Side-chain swaps in a minibinder against ribosome-binding factor A

An arginine on a helix near the amino terminus marked the site examined on ribosome-binding factor A, from an unclassified member of Candidatus Omnitrophota. It was one of several arginines on a surface built from helices, strands and loops.

Target sequence: MSLRMQKVNSELRRQLMEIIQQEVDDPNVGVLSITRVDTTNDLREAKVYFSLLDETQIARVQNILDKMNKFLRVSLGKRTHLKILPELRFIPDDTIRYSVDIYTRIEEIKKEEETRNNEHQENHQEDKQQ

Starting design, a helical minibinder of 83 residues: NEPSEEEFQEFLNVTKGVDPLITVRFLGYIVENADEPYAKAAEFREAVNLDDDEFEKLLKVIEKYSVEEMELLKKALIKYLLQ

Predicted starting complex, target first:
């Protein structure tokens, strides 16, 4: 990814987070973060990944962001200097959720204890992939 | 154990301006990869699109805190966010 696109993605992420913080006052949403933005090279579409502390609210927040899409895009245009303002596509970030990472880490520690009792394993051993 | 209130407030000041869920994920990633923290921080920056200011703040966390402290701060931050 080019340096220009890295800067575009970073700017969009920060600006969208600021706009959403100012405009979304629903107490049931809880902690909401824009965790990643992937903009196409032609600047026509931006995938906007969001994460929630409360995973049960994903569908509700998705609906809120989708309903606000045009407003968010207009507000983004007022805050940026992009010649073309991308269409926004809001995507829940299931693969980066902090709660899954925490429980996954705990399970990895438990498996490391079991492996140490039976046999040694290293991250670079690939001869047993099936 | 938990960090002292003073330690946690200092951590919040160091990371002020970085999204708290991004901070949680960063701490987890660095703790998991403690042998190469600066190389892994650069990888994290690329994956999340961190700007220069955010990245500098997260690098200061690596400089300031041990792996054990980062794990405790991560748990404390999650608790703080759930209030």
């Amino acid at each position: 990814m080019s340096l220009r696109m890295q800067k575009v993605n970073s700017e969009l992420r920060r600006q969208l987070m600021e706009i959403i913080q100012q405009e979304v006052d629903d107490p049931n949403v809880g902690v909401l973060s824009i965790t990643r933005v992937d903009t196409t090279n032609d600047l026509r579409e931006a995938k906007v990944y969001f994460s929630l502390l409360d995973e049960t609210q994903i569908a509700r927040v998705q609906n809120i962001l989708d309903k606000m899409n045009k407003f968010l895009r207009v507000s983004l245009g007022k805050r940026t200097h992009l010649k073309i303002l991308p269409e926004l596509r809001f995507i829940p970030d299931d693969t980066i959720r902090y709660s899954v990472d925490i429980y996954t880490r705990i399970e990895e520690i438990k498996k490391e204890e079991e492996t140490r009792n039976n046999e040694h394993q290293e991250n670079h051993q690939e001869d047993k992939q099936q | 154990n938990e960090p002292s209130e003073e330690e946690f407030q200092e951590f919040l000041n160091v990371t002020k301006g970085v999204d708290p869920l991004i901070t949680v994920r960063f701490l987890g990633y660095i703790v998991e990869n403690a042998d190469e923290p600066y190389a892994k921080a650069a990888e994290f920056r690329e994956a999340v699109n961190l700007d220069d200011d955010e990245f500098e703040k997260l690098l200061k966390v690596i400089e300031k805190y041990s792996v054990e402290e980062m794990e405790l701060l991560k748990k404390a931050l999650i608790k703080y966010l759930l209030q």

Each trial applied one or two swaps to the best design so far, called the incumbent, and was judged against it. All structures and effects on binding came from computation, with none measured by experiment. Swaps always refer to the binder.

Trial 1 made I78W in the binder's fifth helix. The starting design could not be placed reliably on the target, so Ile78 had no assignable partners. The variant was inferior by the score and was discarded. Its placement was also uncertain, leaving no contacts to explain the result.

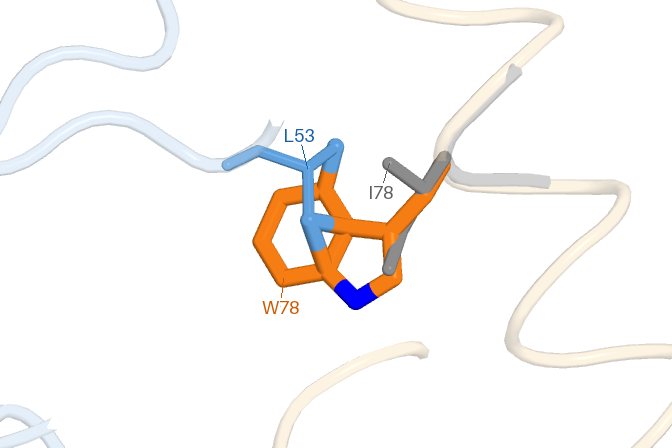
The I78W swap near target Leu53, with the old side chain in gray, the new one in orange and the target in blue. These views use one predicted model apiece and draw its polar contacts as dashes; some don't hold up in repeat predictions, and the text doesn't count them.

In trial 2, L50K put a positive charge in place of a loop leucine with no defined contacts. Predicted binding was reduced, and no dependable pose emerged. A lysine may be unwelcome near so many arginines, although no modelled contact supported that inference.

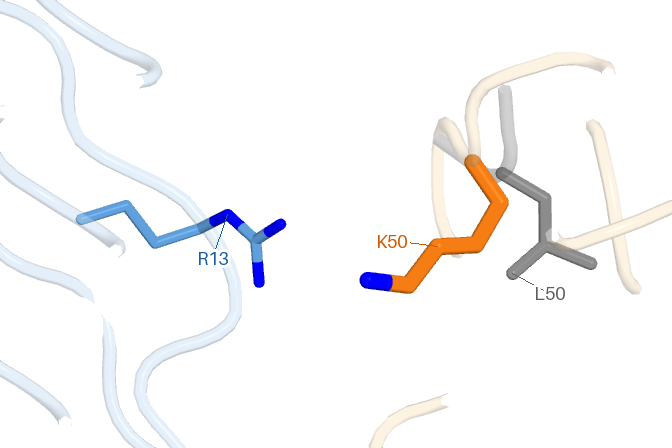
The L50K swap beside target Arg13.

Trial 3 introduced the opposite charge through V48D, at a third-helix valine whose partners were likewise unknown. This design was predicted to bind more weakly. It too lacked a settled position, suggesting that simply adding an acid was not enough to engage this basic site.

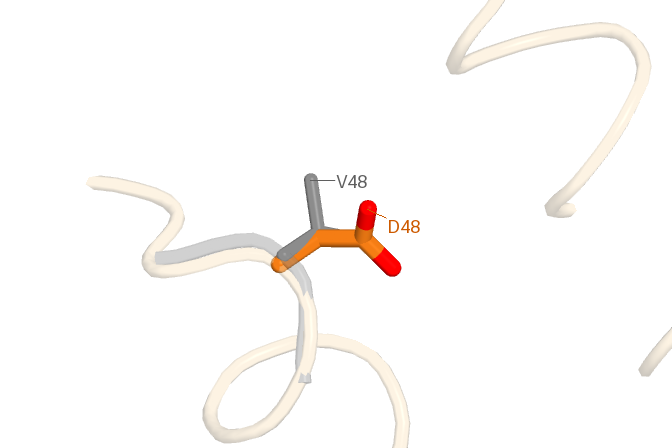
The V48D swap, with no target residue near enough to be drawn.

Trial 4 combined R25I in the second helix with N49S in the loop after the third. Neither original residue had an established partner. The pair was predicted to be deleterious. With the complex still unresolved, the loss could not be traced to either swap.

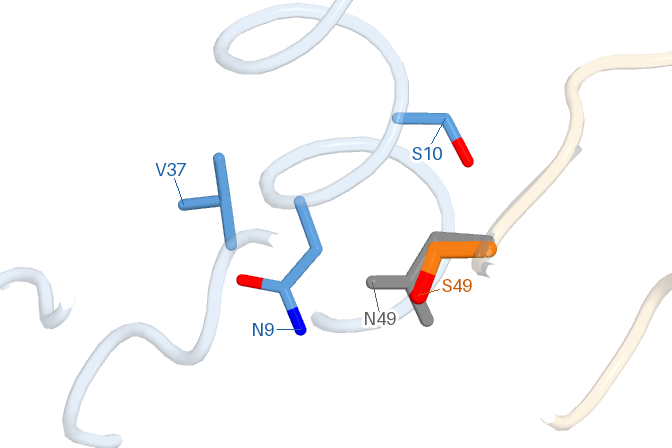
The N49S swap with target Asn9, Ser10 and Val37.

Trial 5 paired I22D in the second helix with E54S in the fourth, again at residues without assignable contacts. Together they were expected to reduce affinity, and the starting design remained the incumbent. The variant gave no trustworthy interface from which to infer a cause.

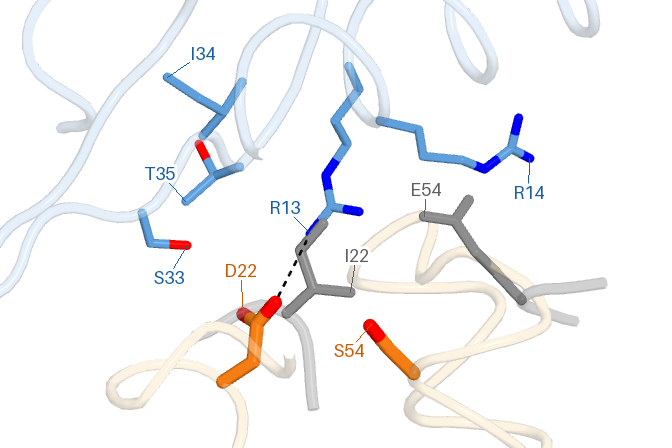
The I22D and E54S swaps with target Arg13, Arg14, Ser33, Ile34 and Thr35.

Trial 6 made R25H and K75R, replacing two basic residues whose partners were undefined. The variant was predicted to bind more tightly and became the incumbent, carrying both swaps forward. It also adopted a well-defined pose. Binder His25 formed a hydrogen bond to Ser51 on a target strand and rested against target Ile96 and Tyr98, while binder Arg75, in the fifth helix, only grazed target Arg105. A compact polar ring plausibly suited this partly hydrophobic patch better than a long charged chain, but the trial did not separate the two swaps.

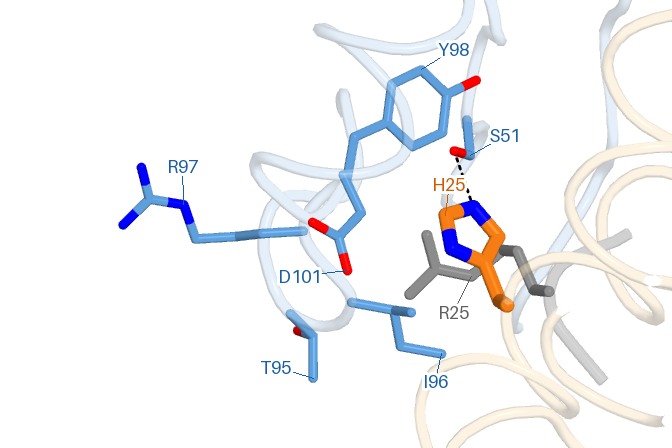
The R25H swap among target residues including Ser51, Ile96 and Tyr98.

In trial 7, E54F replaced a glutamate that formed a salt bridge with target Arg13 in the new incumbent. Predicted binding was greatly reduced, and the binder could no longer be placed with confidence. Phenylalanine has no charge to offer the arginine, so loss of the ion pair was a likely cause.

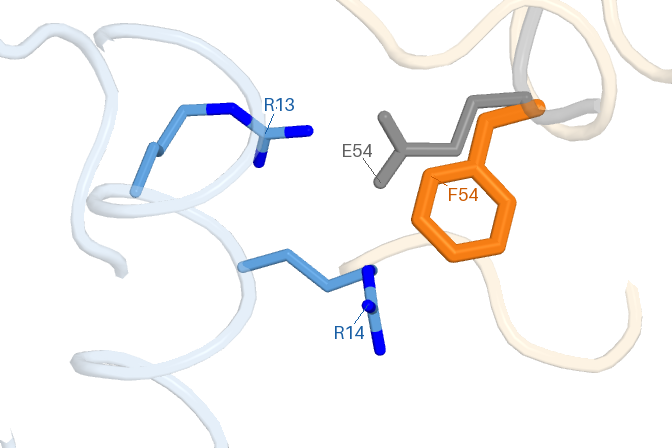
The E54F swap beside target Arg13 and Arg14.

Trial 8 joined I22M with E54D. Binder Ile22 had lightly brushed target Arg13, Ser33 and Ile34, and Glu54 had supplied the salt bridge. The result was far inferior by the score and had no reliable pose. Aspartate keeps the charge but is one methylene shorter and may have failed to reach the arginine. The methionine could equally have been responsible.

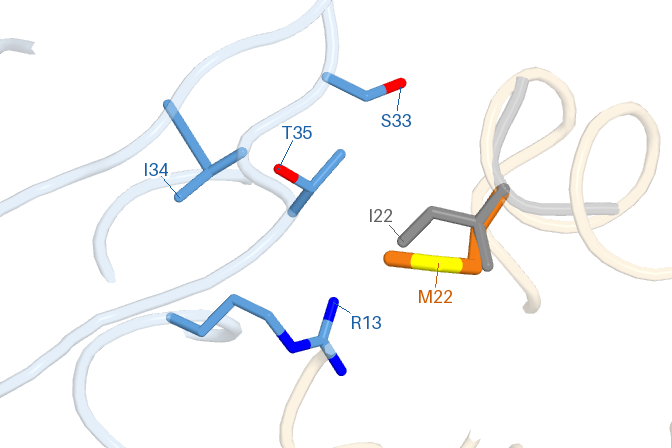
The I22M swap with target Arg13, Ser33, Ile34 and Thr35.

Trial 9 tested L21Y in the second helix, where the leucine nestled among target Val31, Ser33, Ser51, Leu52 and Leu53. The swap was predicted to be strongly deleterious, and the docking became uncertain. This patch of aliphatic residues and small serines probably could not accommodate a larger, rigid ring with a polar tip.

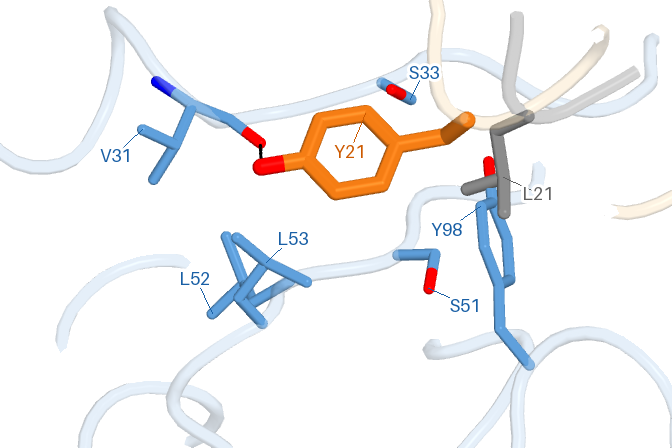
The L21Y swap among target Val31, Ser33, Ser51, Leu52, Leu53 and Tyr98.

Trial 10 made K79Y at a fifth-helix lysine that had no persistent contact with the target. The variant was predicted to bind more weakly and lost its defined placement. The contacts did not explain why.

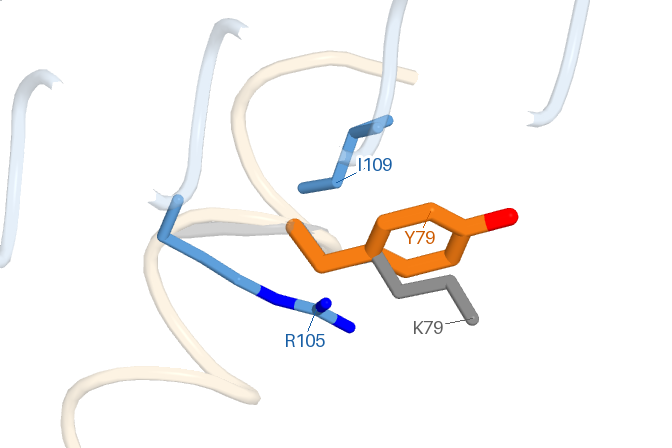
The K79Y swap near target Arg105 and Ile109.

In trial 11, L21I exchanged the leucine lying against target Val31, Leu52, Leu53 and the two serines for its isomer. This was expected to reduce affinity, though less severely than tyrosine had. The pose again became unreliable. Isoleucine matches leucine in size and hydrophobicity but branches nearer the backbone, so both swaps at this position pointed to a preference for the particular shape of leucine.

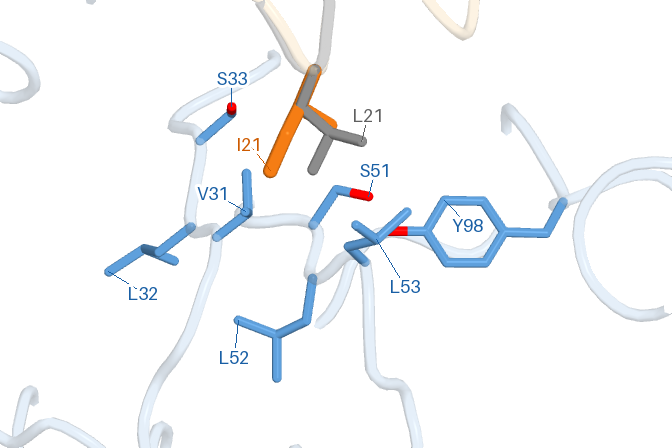
The L21I swap with nearby target residues including Val31, Leu32, Leu52 and Leu53.

Trial 12 applied H25N to the histidine that bonded to target Ser51 and leaned on Ile96 and Tyr98. Predicted binding was sharply reduced, and no credible pose remained. Asparagine can mimic some hydrogen bonds of histidine but offers less surface for packing, which suggested that polarity alone was insufficient here.

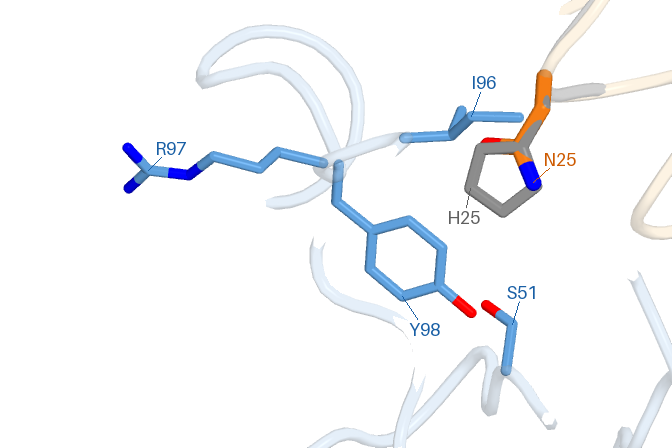
The H25N swap with target Ser51, Ile96, Arg97 and Tyr98.

Trial 13 made E32Q, neutralizing a second-helix glutamate that had no regular partner on the target. The design was predicted to bind much more weakly, and its position was left undetermined. Direct contacts did not account for this. Weaker long-range attraction to the basic site was one possibility.

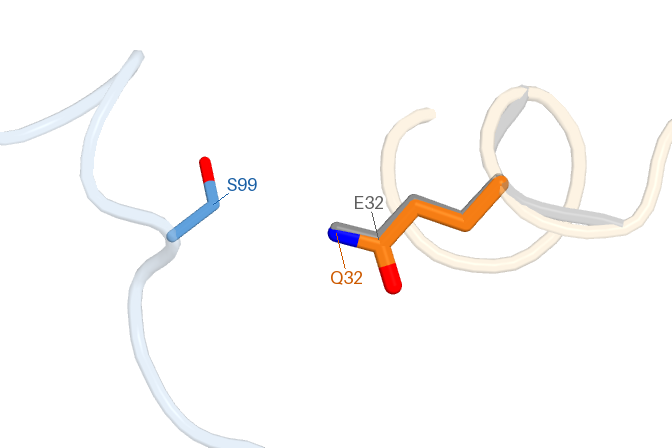
The E32Q swap near target Ser99.

In trial 14, A47H enlarged a third-helix alanine that only just reached target Thr35 and Arg36. Predicted binding was greatly improved, and the variant became the incumbent. Binder His47 lay against target Ile96 and made a backbone hydrogen bond with Arg36, and the neighboring binder Glu46 gained a backbone hydrogen bond to the same arginine. The ring appeared to fill space that alanine had left empty, perhaps settling this end of the helix against the target strand.

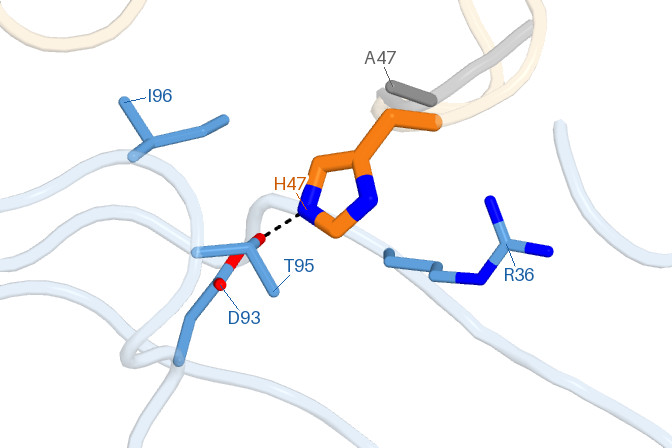
The A47H swap with target Arg36, Asp93, Thr95 and Ile96.

Trial 15 tested D19L in the loop before the second helix, where the aspartate was hydrogen-bonded to target Ser33. The swap was expected to reduce affinity substantially, and it left the binder without a dependable pose. Leucine is roughly similar in outline, but its side chain cannot accept a hydrogen bond, so a polar anchor was probably lost.

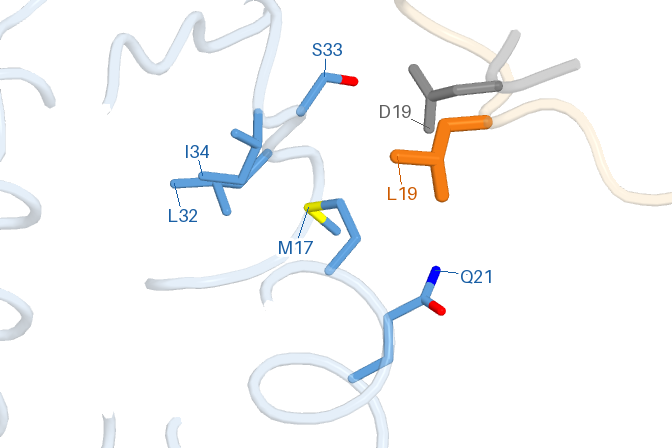
The D19L swap among target Met17, Gln21, Leu32, Ser33 and Ile34.

Trial 16 made H25R, restoring the starting residue in place of a histidine that now bonded to target Ser51 and touched Ile96. By the score, the variant was far inferior. Binder Arg25 lay against target Tyr98 but kept neither histidine contact, and the backbone bond from binder Glu46 to target Arg36 disappeared. Because binder Arg75 was retained, this supported a contribution from position 25 in trial 6, although it did not establish the value of K75R.

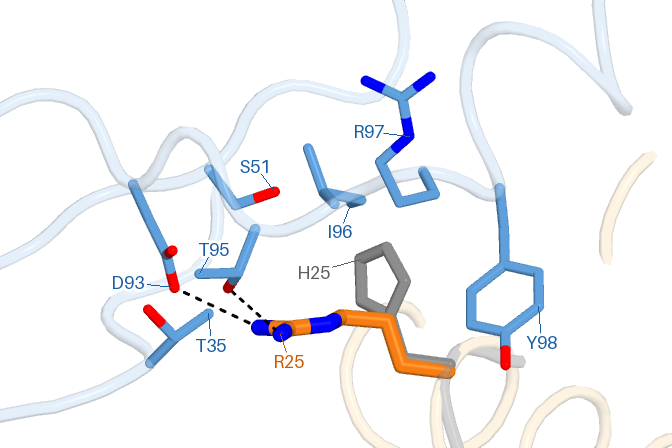
The H25R swap with target residues including Thr35, Ser51, Ile96 and Tyr98.

In trial 17, H25Y replaced the same histidine, with its contacts to target Ser51 and Ile96. The swap was predicted to be beneficial and was carried forward. Binder Tyr25 kept a hydrogen bond to target Ser51 and packed against Thr35, Ser51 and Ile102. Nearby, binder Glu46 and His47 lost their backbone bonds to target Arg36, which His47 now engaged through its side chain, and binder Val48 ceased to rest on target Thr35. Comparison with asparagine and arginine suggested that this position preferred an aromatic ring able to form a hydrogen bond. Tyrosine may have surpassed histidine through its broader packing surface.

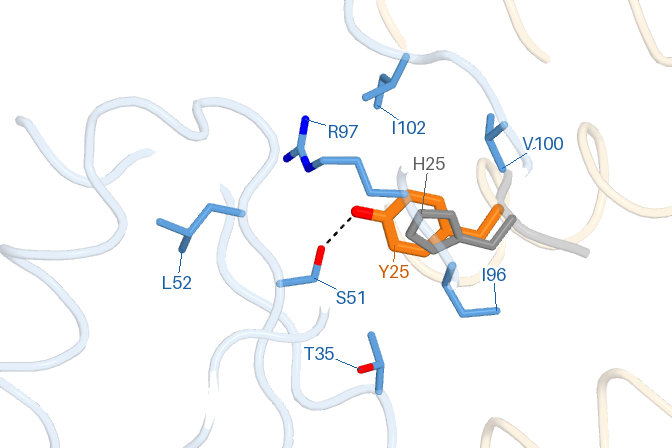
The H25Y swap with target residues including Thr35, Ser51, Ile96 and Ile102.

Trial 18 combined E54I, at the glutamate paired with target Arg13, and K74W, at a fifth-helix lysine with no lasting contact. The design was predicted to bind more weakly and was set aside. Binder Ile54 found no steady partner, whereas Trp74 lay against target Ile102 and Arg105. Binder Asp19 took up a salt bridge with target Arg13, and binder Ile22 gained packing with target Ser33 and Thr35. However, binder Leu21, Tyr25 and His47 lost their respective interactions with target Val31, Thr35 and Arg36. The added contacts apparently did not compensate for those given up, although neither swap could be blamed alone.

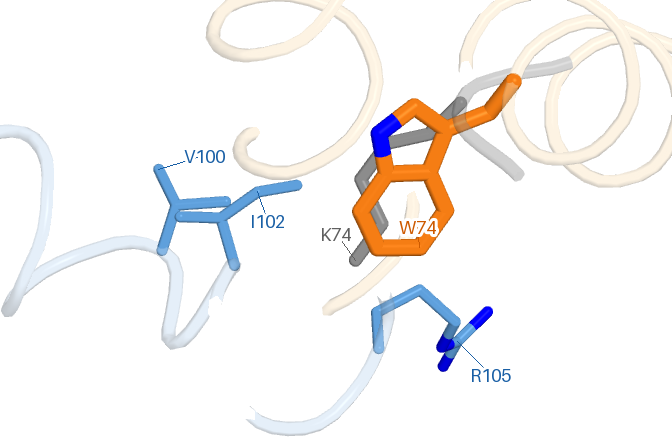
The K74W swap near target Val100, Ile102 and Arg105.

Trial 19 made E54N, substituting a shorter, neutral amide for the glutamate that bridged to target Arg13. Predicted binding was reduced, so the incumbent stood. Binder Asn54 made only glancing contact with that arginine, and binder Val48 lost its backbone bond to it. Binder Tyr25 also lost its packing on target Thr35, and binder His47 its side-chain bond to target Arg36. In exchange, binder Tyr29 reached target Val100, and the backbone bonds from binder Glu46 and His47 to target Arg36 returned. Together with E54F, this suggested that position 54 needed a negative charge, for which a polar group was an incomplete substitute.

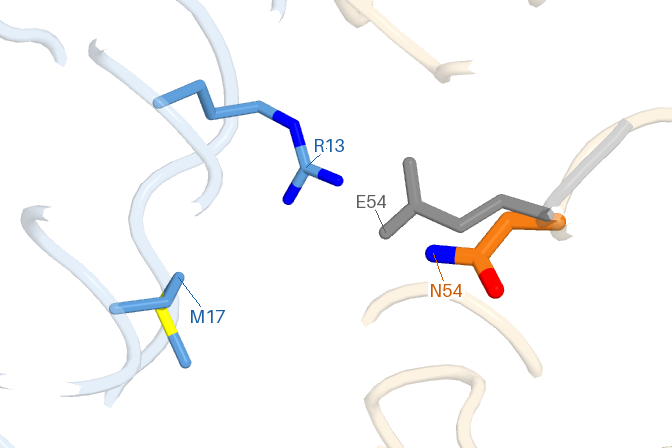
The E54N swap beside target Arg13 and Met17.

The best design overall was the one from trial 17, which differed from the start by R25Y, A47H and K75R. It was predicted to bind much more tightly than the starting design, through a confidently modelled interface.

Final sequence: NEPSEEEFQEFLNVTKGVDPLITVYFLGYIVENADEPYAKAAEFREHVNLDDDEFEKLLKVIEKYSVEEMELLKRALIKYLLQ

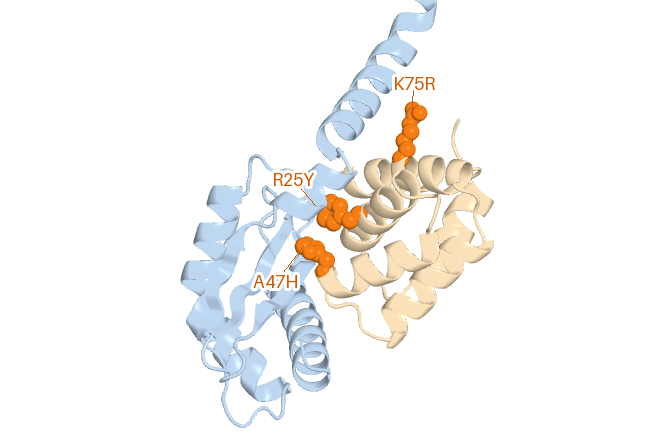
The whole final complex, with the target in pale blue, the binder in pale orange and the side chains that differ from the start as orange spheres.

For this target, the predictions favored a binder that covered the strands with closely fitted side chains and met the neighboring arginines with polar ones. On the binder, that meant leucine at position 21 for the patch around target Val31 and Leu53, and a hydrogen-bonding aromatic ring at 25 for target Ser51, with tyrosine the best of those tried. Histidine was much preferred to alanine at 47, where it finally bonded to target Arg36 and Thr95. Aspartate at 19 supplied hydrogen bonds to target Gln21 and Ser33, and glutamate at 54 supplied the salt bridge to target Arg13.

Other modelled contacts were not tested individually in a defined pose. Binder Asn49 bonded to target Ser10, Arg13 and Val37, while binder Asp51 paired with target Arg14. Binder Arg75 paired with target Glu112, despite lying near the like charge of Arg105. Hydrophobic binder residues Val24, Ile78, Leu81 and Leu82 covered target Ile102, Ile109, Val31 and Leu53, respectively.

The predictions disfavored removing the binder's acids at 19, 32 or 54, changing the leucine at 21 to a bulkier or differently branched residue, and placing asparagine or arginine at 25. They also argued against assuming that a residue without steady target contacts was free to change, since the swaps at 32 and 79 both reduced predicted binding.